An aspartate sat on a strand in the middle of the binding site, with hydrophobic residues nearby and a helix presenting a phenylalanine and a histidine. The target was a DsrE family protein from Actinomycetota, and the binder was a nanobody (VHH).

Target sequence: MVVRRIVFVLNRAGTSESTATALELIERLLAGGHRVSVFAHDDAVTLSAGDGESARIVASLLRRGVHGAALDWVVERPAADALGVADRQAPGVIPGDHADLWAFIRHADVVLTPDGGA

Starting nanobody: QVQLQESGGGLVQAGGSLRLSCAASGGTVSDYAMGWFRQAPGKEREFVAASRWSGSITYYADSVRGRFTISRDNAKNTVYLEMNSLKPEDTAVYYCAAENSNYPGRMYPSFVDFWGQGTQVTVSS

Backbone model:
């Protein structure tokens, strides 16, 4: 099996159809043994915050396989601060910036932007 | 494949010190970025320290900067984490990590190619 590294750049909240599709695809890629890195910015910083369904999904995905951890989830720090969710992020979420995004892209086999731009 | 075995964990009082070791076999530590992560019960796995470019550059989480030091002994094929001024919040299982990728900055869990089994560190107040 060839393990791939897939990067998702997400910019929309959990009510978006494209975001729901992205979360499902992430789950399937992880189940397939692939590595996934997520960079969330704009409204997408809310996906991993609080008590909502999307945050529970993100937390569940981050807990998969302690020694086989296959998911990174980075939220852009200024956006998370601006939306008041920086302190409400699921365990394992990394507060970060574009340096984390460039590290992800530099090592990616595929970069996906499901909602390409608002 | 590279195998990593941590040792040196234990119980220590706050303000104390410990030195963790990570012995590698099946590979040479100088060929990898090496690092440490930790995980406390009920909490997220947390990056602690990384040693890149055979130890030429090191990176630390803000919570441990100035207190912890990552180092290598290539002759012993071993990586160390020296932990000083320990606090109760440093209580966790500490994991050694090896990564093929070479880039500046912290390690990410999904980039780690080989993990150790972990060693328990408990800091009492």
């Amino acid at each position: 099996m060839v393990v791939r590294r897939i990067v998702f750049v997400l910019n929309r909240a959990g009510t978006s159809e494209s975001t729901a599709t992205a979360l499902e695809l992430i789950e399937r890629l992880l189940a397939g043994g692939h590595r996934v890195s997520v960079f969330a910015h704009d409204d997408a910083v809310t996906l991993s915050a609080g008590d909502g369904e999307s945050a529970r999904i993100v937390a569940s995905l981050l807990r998969r396989g302690v020694h086989g951890a296959a998911l990174d989830w980075v939220v852009e720090r200024p956006a998370a601060d601006a939306l008041g969710v920086a302190d409400r992020q699921a365990p394992g979420v990394i507060p970060g910036d574009h340096a984390d995004l460039w590290a992800f892209i530099r090592h990616a086999d595929v970069v996906l932007t499901p909602d390409g731009g608002a | 494949q590279v195998q990593l075995q941590e040792s040196g964990g234990g119980l220590v009082q706050a303000g104390g010190s410990l030195r963790l070791s990570c012995a590698a076999s099946g590979g040479t530590v100088s060929d990898y970025a090496m690092g440490w992560f930790r995980q406390a019960p009920g909490k997220e796995r947390e990056f602690v320290a990384a040693s890149r470019w055979s130890g030429s550059i090191t990176y630390y989480a803000d919570s441990v900067r100035g207190r912890f030091t990552i180092s290598r002994d290539n002759a012993k094929n071993t990586v160390y984490l020296e932990m000083n001024s320990l606090k109760p919040e440093d209580t966790a299982v500490y994991y050694c990590a090896a990564e093929n990728s070479n880039y500046p900055g912290r390690m990410y869990p999904s980039f780690v190619d080989f993990w150790g089994q972990g060693t328990q560190v408990t800091v009492s107040s």

All structures and binding effects here were computed, and only experiments could confirm them. Numbering is sequential along each chain and follows no antibody scheme.

The starting nanobody engaged the target mainly through CDR3. Its Tyr108 and Ser110 met that aspartate, target Asp72, while its Ser101, Tyr103 and Phe111 gathered around target His107. Each round modified the best design so far, called the template.

## Round 1: positions 101 and 111

Following Ser101→Gln and Phe111→Leu, the binder was predicted to bind more tightly, and it became the template. Gln101 rested against target His107, as serine had. Leu111 kept target Phe104 and His107 but let go of target Arg5. Framework residues Gln39 and Arg45 gained hydrogen bonds to the target backbone, while Ser110 lost bonds to target Arg5 and Arg35. The binder may have settled differently, but neither replacement could be credited alone.

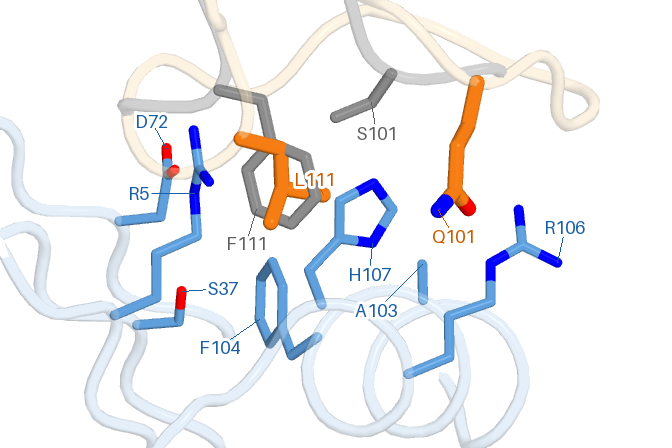
Ser101→Gln and Phe111→Leu near target Arg5, Phe104 and His107, with old side chains gray, new ones orange and target residues blue. Dashes in these pictures mark polar contacts in a single prediction; a bond that most other predictions lack is treated as absent in the text.

## Round 2: position 108

Tyr108→Phe came next; the binder now bound more readily in the model, and the replacement was kept. Both rings lay against target Asp72, Val74, Ile94 and Phe104, but tyrosine's hydrogen bond to target Asp100 gave way to simple packing. In this largely hydrophobic pocket, that bond may not have repaid the cost of stripping water from the hydroxyl.

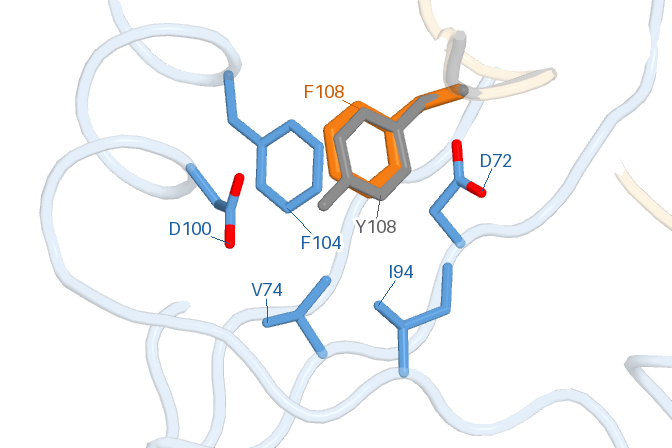
Tyr108→Phe among target Asp72, Val74, Ile94, Asp100 and Phe104.

## Round 3: positions 108 and 110

With Phe108→Tyr and Ser110→Ala in place, the binder was predicted to underperform the template. Tyrosine recovered its bond to target Asp100. Ala110 kept a backbone bond to target Asp72 but lacked serine's side-chain bonds to target Ser37 and Asp72. That loss plausibly hurt, although undoing round 2 could itself explain the decline.

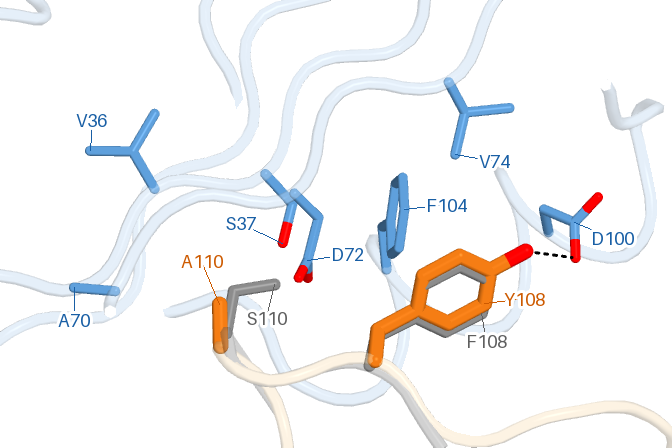
Phe108→Tyr and Ser110→Ala with target Ser37, Asp72, Asp100 and Phe104.

## Round 4: positions 99 and 110

With Glu99→Gln and Ser110→Arg applied, predicted binding was greatly reduced, and no reliable complex emerged. In the template, Glu99 hydrogen-bonded to target His107, and Ser110 fitted closely against target Ser37 and Asp72. Arginine was probably too large for that space despite the nearby negative charge, though neutralizing Glu99 may also have mattered.

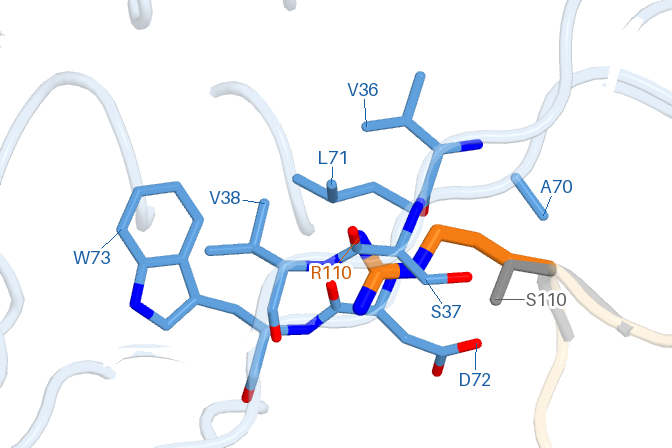
Ser110→Arg, overlaid on the earlier pose, beside target Ser37, Ala70 and Asp72.

## Round 5: positions 106 and 109

The model suggested that Arg106→Asn and Pro109→Ser left affinity far lower than before. The binder's Arg106 had lain against target Ile94, and Pro109 against target Asp72. The variant could not be placed with confidence, so a shorter reach at 106 and a looser loop at 109 remained only possible causes.

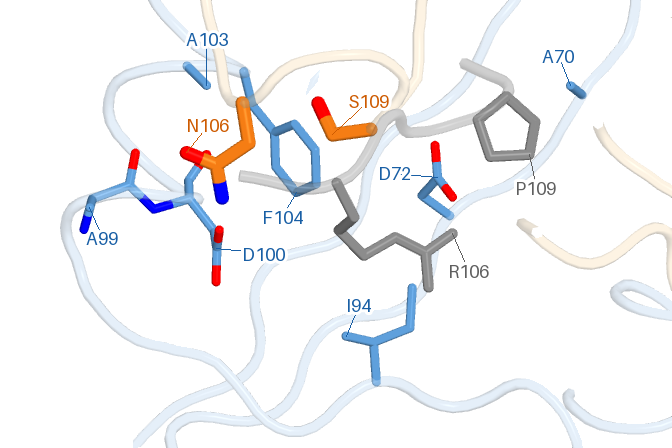
Arg106→Asn and Pro109→Ser, overlaid on the earlier pose, near target Asp72 and Ile94.

## Round 6: position 108

Phe108→Glu was assessed; the binder fell far below the template in the prediction and had no dependable pose. Glutamate would put a negative charge between target Asp72 and Asp100 while removing the ring from target Val74, Ile94 and Phe104. Repulsion and lost hydrophobic packing probably acted together.

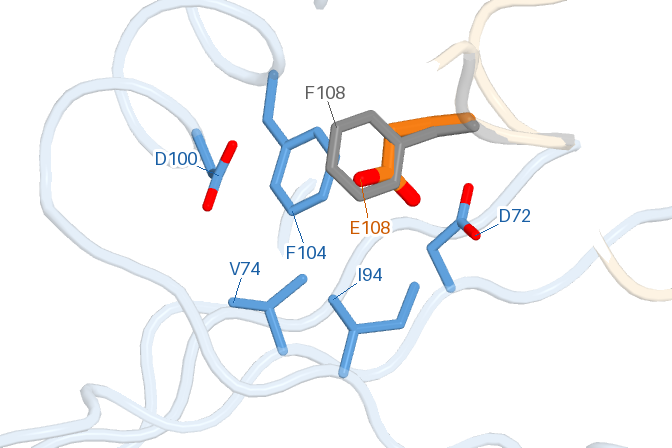
Phe108→Glu, overlaid on the earlier pose, among target Asp72, Val74, Asp100 and Phe104.

## Round 7: positions 101 and 111

Following Gln101→Arg and Leu111→Phe, the binder was expected to bind much less tightly. Position 101 lost a hydrogen bond to target Arg106 and brought a positive charge close to target Arg5. Phe111 touched the same helix residues as leucine. The binder's own Arg106 left target Ile94 and formed a salt bridge with target Asp100, which did not rescue the design. Repulsion was a plausible cause, but could not be separated from the return of Phe111.

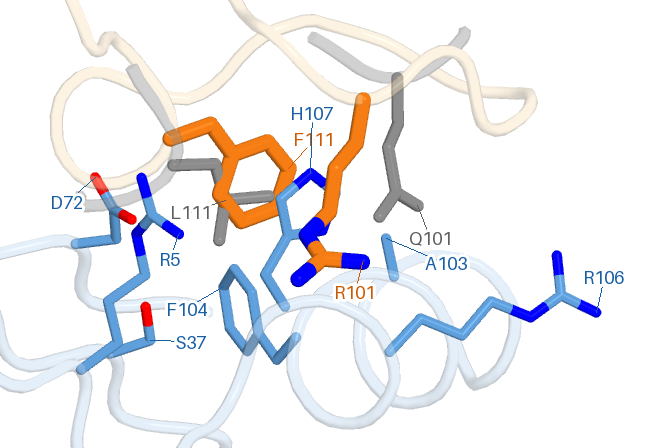
Gln101→Arg and Leu111→Phe near target Arg5, Phe104, Arg106 and His107.

## Round 8: positions 108 and 113

Phe108→Asp and Asp113→Phe were entered together; the binder now bound far less readily in the model, with no trustworthy placement. Aspartate brought an acid to the ring's pocket, much as in round 6. Phenylalanine at 113 could not keep the template's salt bridge with target Arg5. Either change might have been enough.

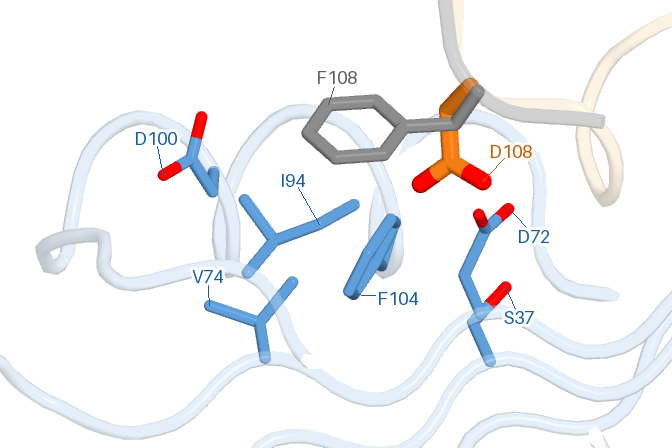
Phe108→Asp, overlaid on the earlier pose, among target Asp72, Ile94, Asp100 and Phe104.

## Round 9: positions 110 and 111

With Ser110→Gly and Leu111→Asn in place, the binder was computed to trail the template by a wide margin, and its pose was uncertain. Glycine removed the hydroxyl that had bonded to target Ser37 and Asp72. Asparagine offered a polar amide where leucine had covered target Ala103, Phe104 and His107. Neighboring anchors were probably weakened at once.

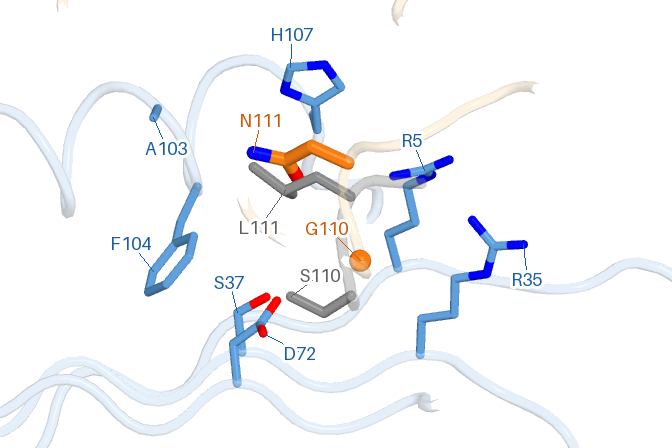
Ser110→Gly and Leu111→Asn with target Ser37, Asp72, Phe104 and His107.

## Round 10: positions 108 and 111

With Phe108→Ser and Leu111→Phe applied, modelled binding dropped sharply, leaving no convincing complex. Serine was presumably too small and polar to replace the ring against target Val74, Ile94 and Phe104. Phe111 had reached the target helix in other designs, which made position 108 the likelier cause without proving it.

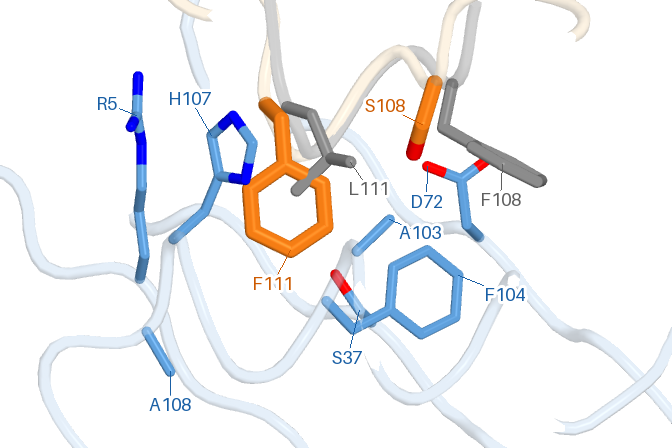
Phe108→Ser and Leu111→Phe, overlaid on the earlier pose, near target Asp72, Phe104 and His107.

## Round 11: position 110

The model suggested that Ser110→Asp left affinity much lower than before, and it found no reliable binding mode. Serine's hydroxyl could donate a hydrogen bond to target Asp72. A carboxylate could not, and would probably repel that residue while crowding target Ser37.

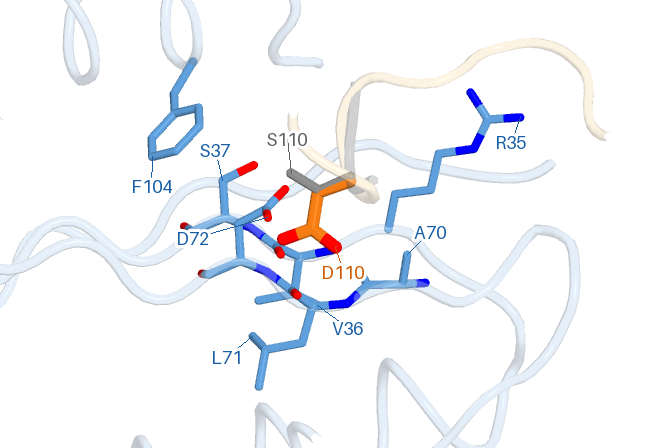
Ser110→Asp, overlaid on the earlier pose, beside target Arg35, Ser37 and Asp72.

## Round 12: position 102

Asn102→Ile was assessed; the binder was predicted to underperform the template severely. Asparagine had only grazed target Arg106, and isoleucine made no lasting contact. Next door, Tyr103 lost its packing against target His107. A branched side chain may have disturbed the loop, but the contacts did not explain so large a drop.

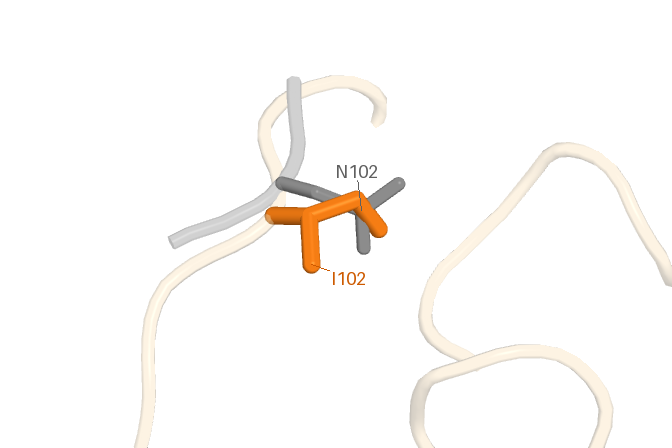
Asn102→Ile, with no target residue near enough to be drawn.

## Round 13: position 102

Following Asn102→Trp, the binder was predicted to bind less tightly. The large ring merely brushed target Arg106 and His107, and the hydrogen bond from Gln101 moved from the former to the latter. The added hydrophobic surface apparently found little to cover.

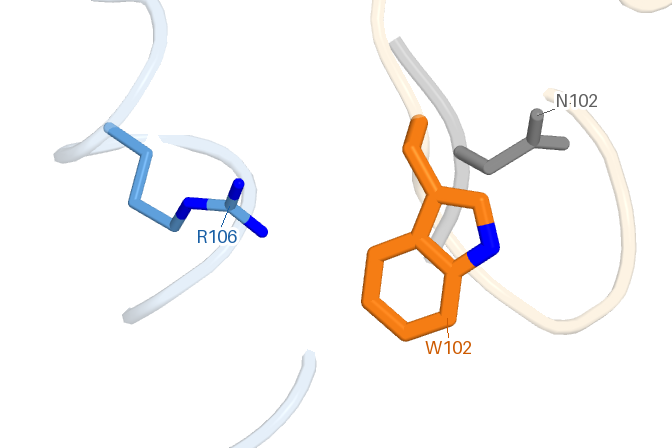
Asn102→Trp beside target Arg106.

## Round 14: positions 108 and 110

Phe108→Thr and Ser110→Thr came next; the modelled binder now bound far less readily and could not be docked with confidence. Threonine at 108 lacked the ring that had reached target Val74, Ile94 and Phe104. At 110 it kept a hydroxyl but added a methyl group, possibly crowding target Ser37 and Asp72. Whether Thr110 alone was tolerable stayed unknown.

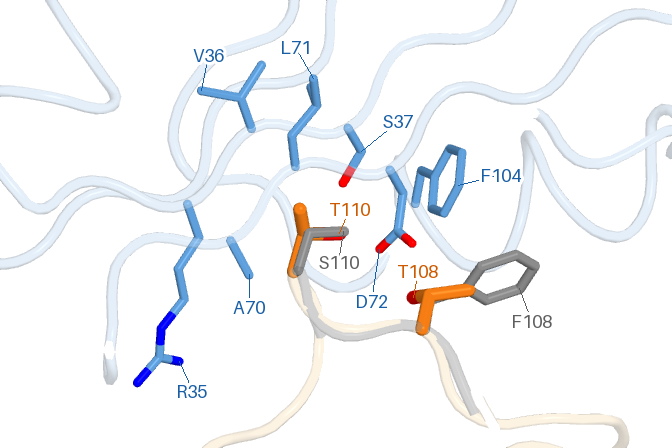
Phe108→Thr and Ser110→Thr, overlaid on the earlier pose, near target Ser37, Asp72 and Phe104.

## Round 15: positions 111 and 112

With Leu111→Ile and Val112→Glu in place, the binder was predicted to fall far short of the template, with its position unresolved. Isoleucine branches nearer the backbone and may have fitted target Phe104 and His107 poorly. Val112 had bonded to target Arg35 through its backbone, which glutamate could also do, so the contacts gave no clear explanation.

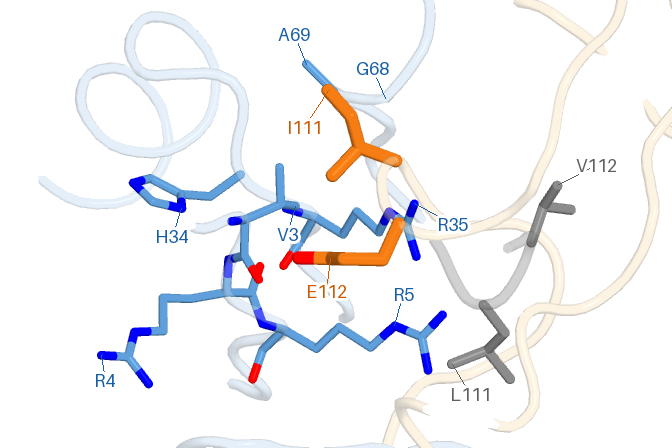
Leu111→Ile and Val112→Glu, overlaid on the earlier pose, near target Arg4, Arg5 and Arg35.

## Round 16: positions 102 and 109

With Asn102→Ser and Pro109→Ala applied, predicted binding was greatly enhanced, and this design became the template. Where asparagine had hardly reached the target, Ser102 made a backbone hydrogen bond to target Arg106 and a side-chain bond to target His107. Ala109 turned proline's packing against target Asp72 into a backbone hydrogen bond, probably using the amide hydrogen that proline lacks. Both positions gained bonds, and their shares of the benefit were not separated.

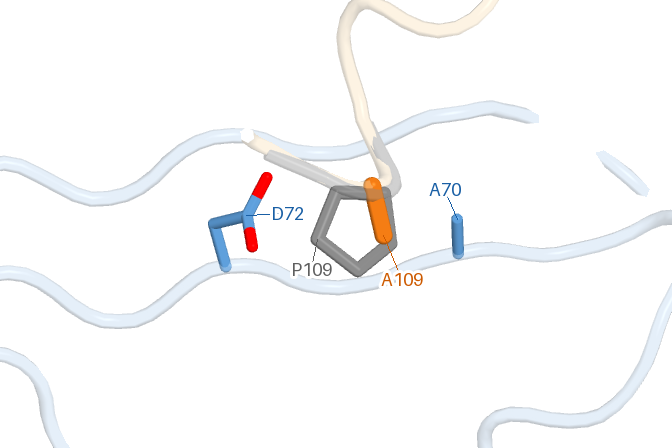
Pro109→Ala beside target Ala70 and Asp72.

## Round 17: positions 110 and 111

The model suggested that Ser110→Arg and Leu111→Gln left affinity far below that of the new template, with no credible pose. Arginine again seemed too bulky for the space by target Ser37 and Asp72. Glutamine, like asparagine earlier, set a polar group where leucine had met target Ala103 and Phe104.

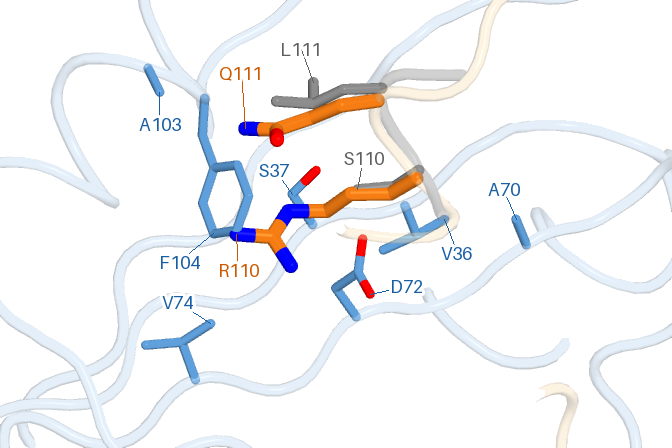
Ser110→Arg and Leu111→Gln, overlaid on the earlier pose, near target Ser37, Asp72, Ala103 and Phe104.

## Round 18: positions 102 and 106

Ser102→Gly and Arg106→His were assessed; the binder performed far worse than the template in the prediction. Gly102 lost the bonds to target Arg106 and His107, whereas the binder's His106 still lay against target Ile94. This pointed toward position 102, although histidine's part was not tested alone.

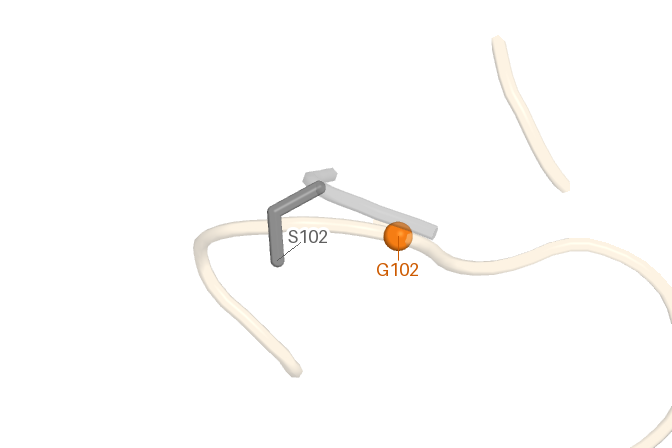
Ser102→Gly, with the old binder overlaid on the new pose and no target residue near enough to be drawn.

## The resulting design

The best design came from round 16 and was predicted to bind far better than the start, with a confidently modelled interface. It carried Ser101→Gln, Asn102→Ser, Tyr108→Phe, Pro109→Ala and Phe111→Leu.

Final nanobody: QVQLQESGGGLVQAGGSLRLSCAASGGTVSDYAMGWFRQAPGKEREFVAASRWSGSITYYADSVRGRFTISRDNAKNTVYLEMNSLKPEDTAVYYCAAENQSYPGRMFASLVDFWGQGTQVTVSS

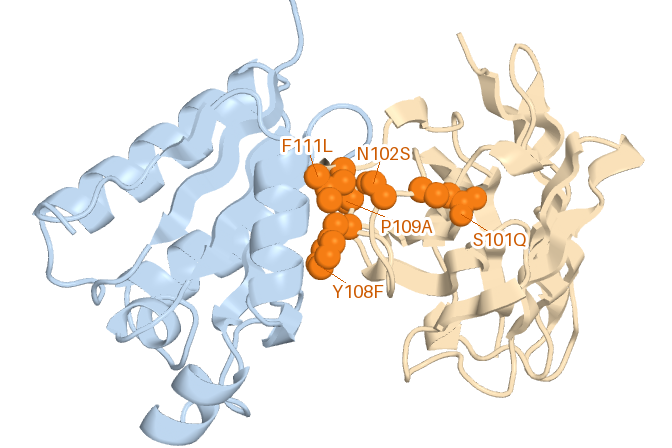
The final complex, with the target pale blue, the binder pale orange and side chains that differ from the start as orange spheres.

## What the predictions favored

Binder positions 108 to 111 formed the core of the interface. The predictions favored an aromatic ring at 108, phenylalanine over tyrosine, against target Val74, Ile94 and Phe104. They favored serine's small hydroxyl at 110 for target Ser37 and Asp72, and hydrophobic leucine at 111 against the target helix, although 111 was never changed alone. Ser102 and Ala109 were favored as a pair, supplying a small polar side chain for target His107 and a backbone able to bond to target Asp72.

Around this core, Tyr103 rested on the target helix, the binder's Arg106 covered target Ile94, and Asp113 and the backbone of Val112 held target Arg5. Framework residues, including Gln39, Glu44, Arg45 and Trp115, added contacts but were never varied.

The predictions argued against acids at 108 or 110 and large hydrophobic residues at 102. With less certainty, because the replacements came in pairs, they also disfavored small polar residues at 108, bulk at 110, polar amides at 111, glycine at 102 and a positive charge at 101 near target Arg5.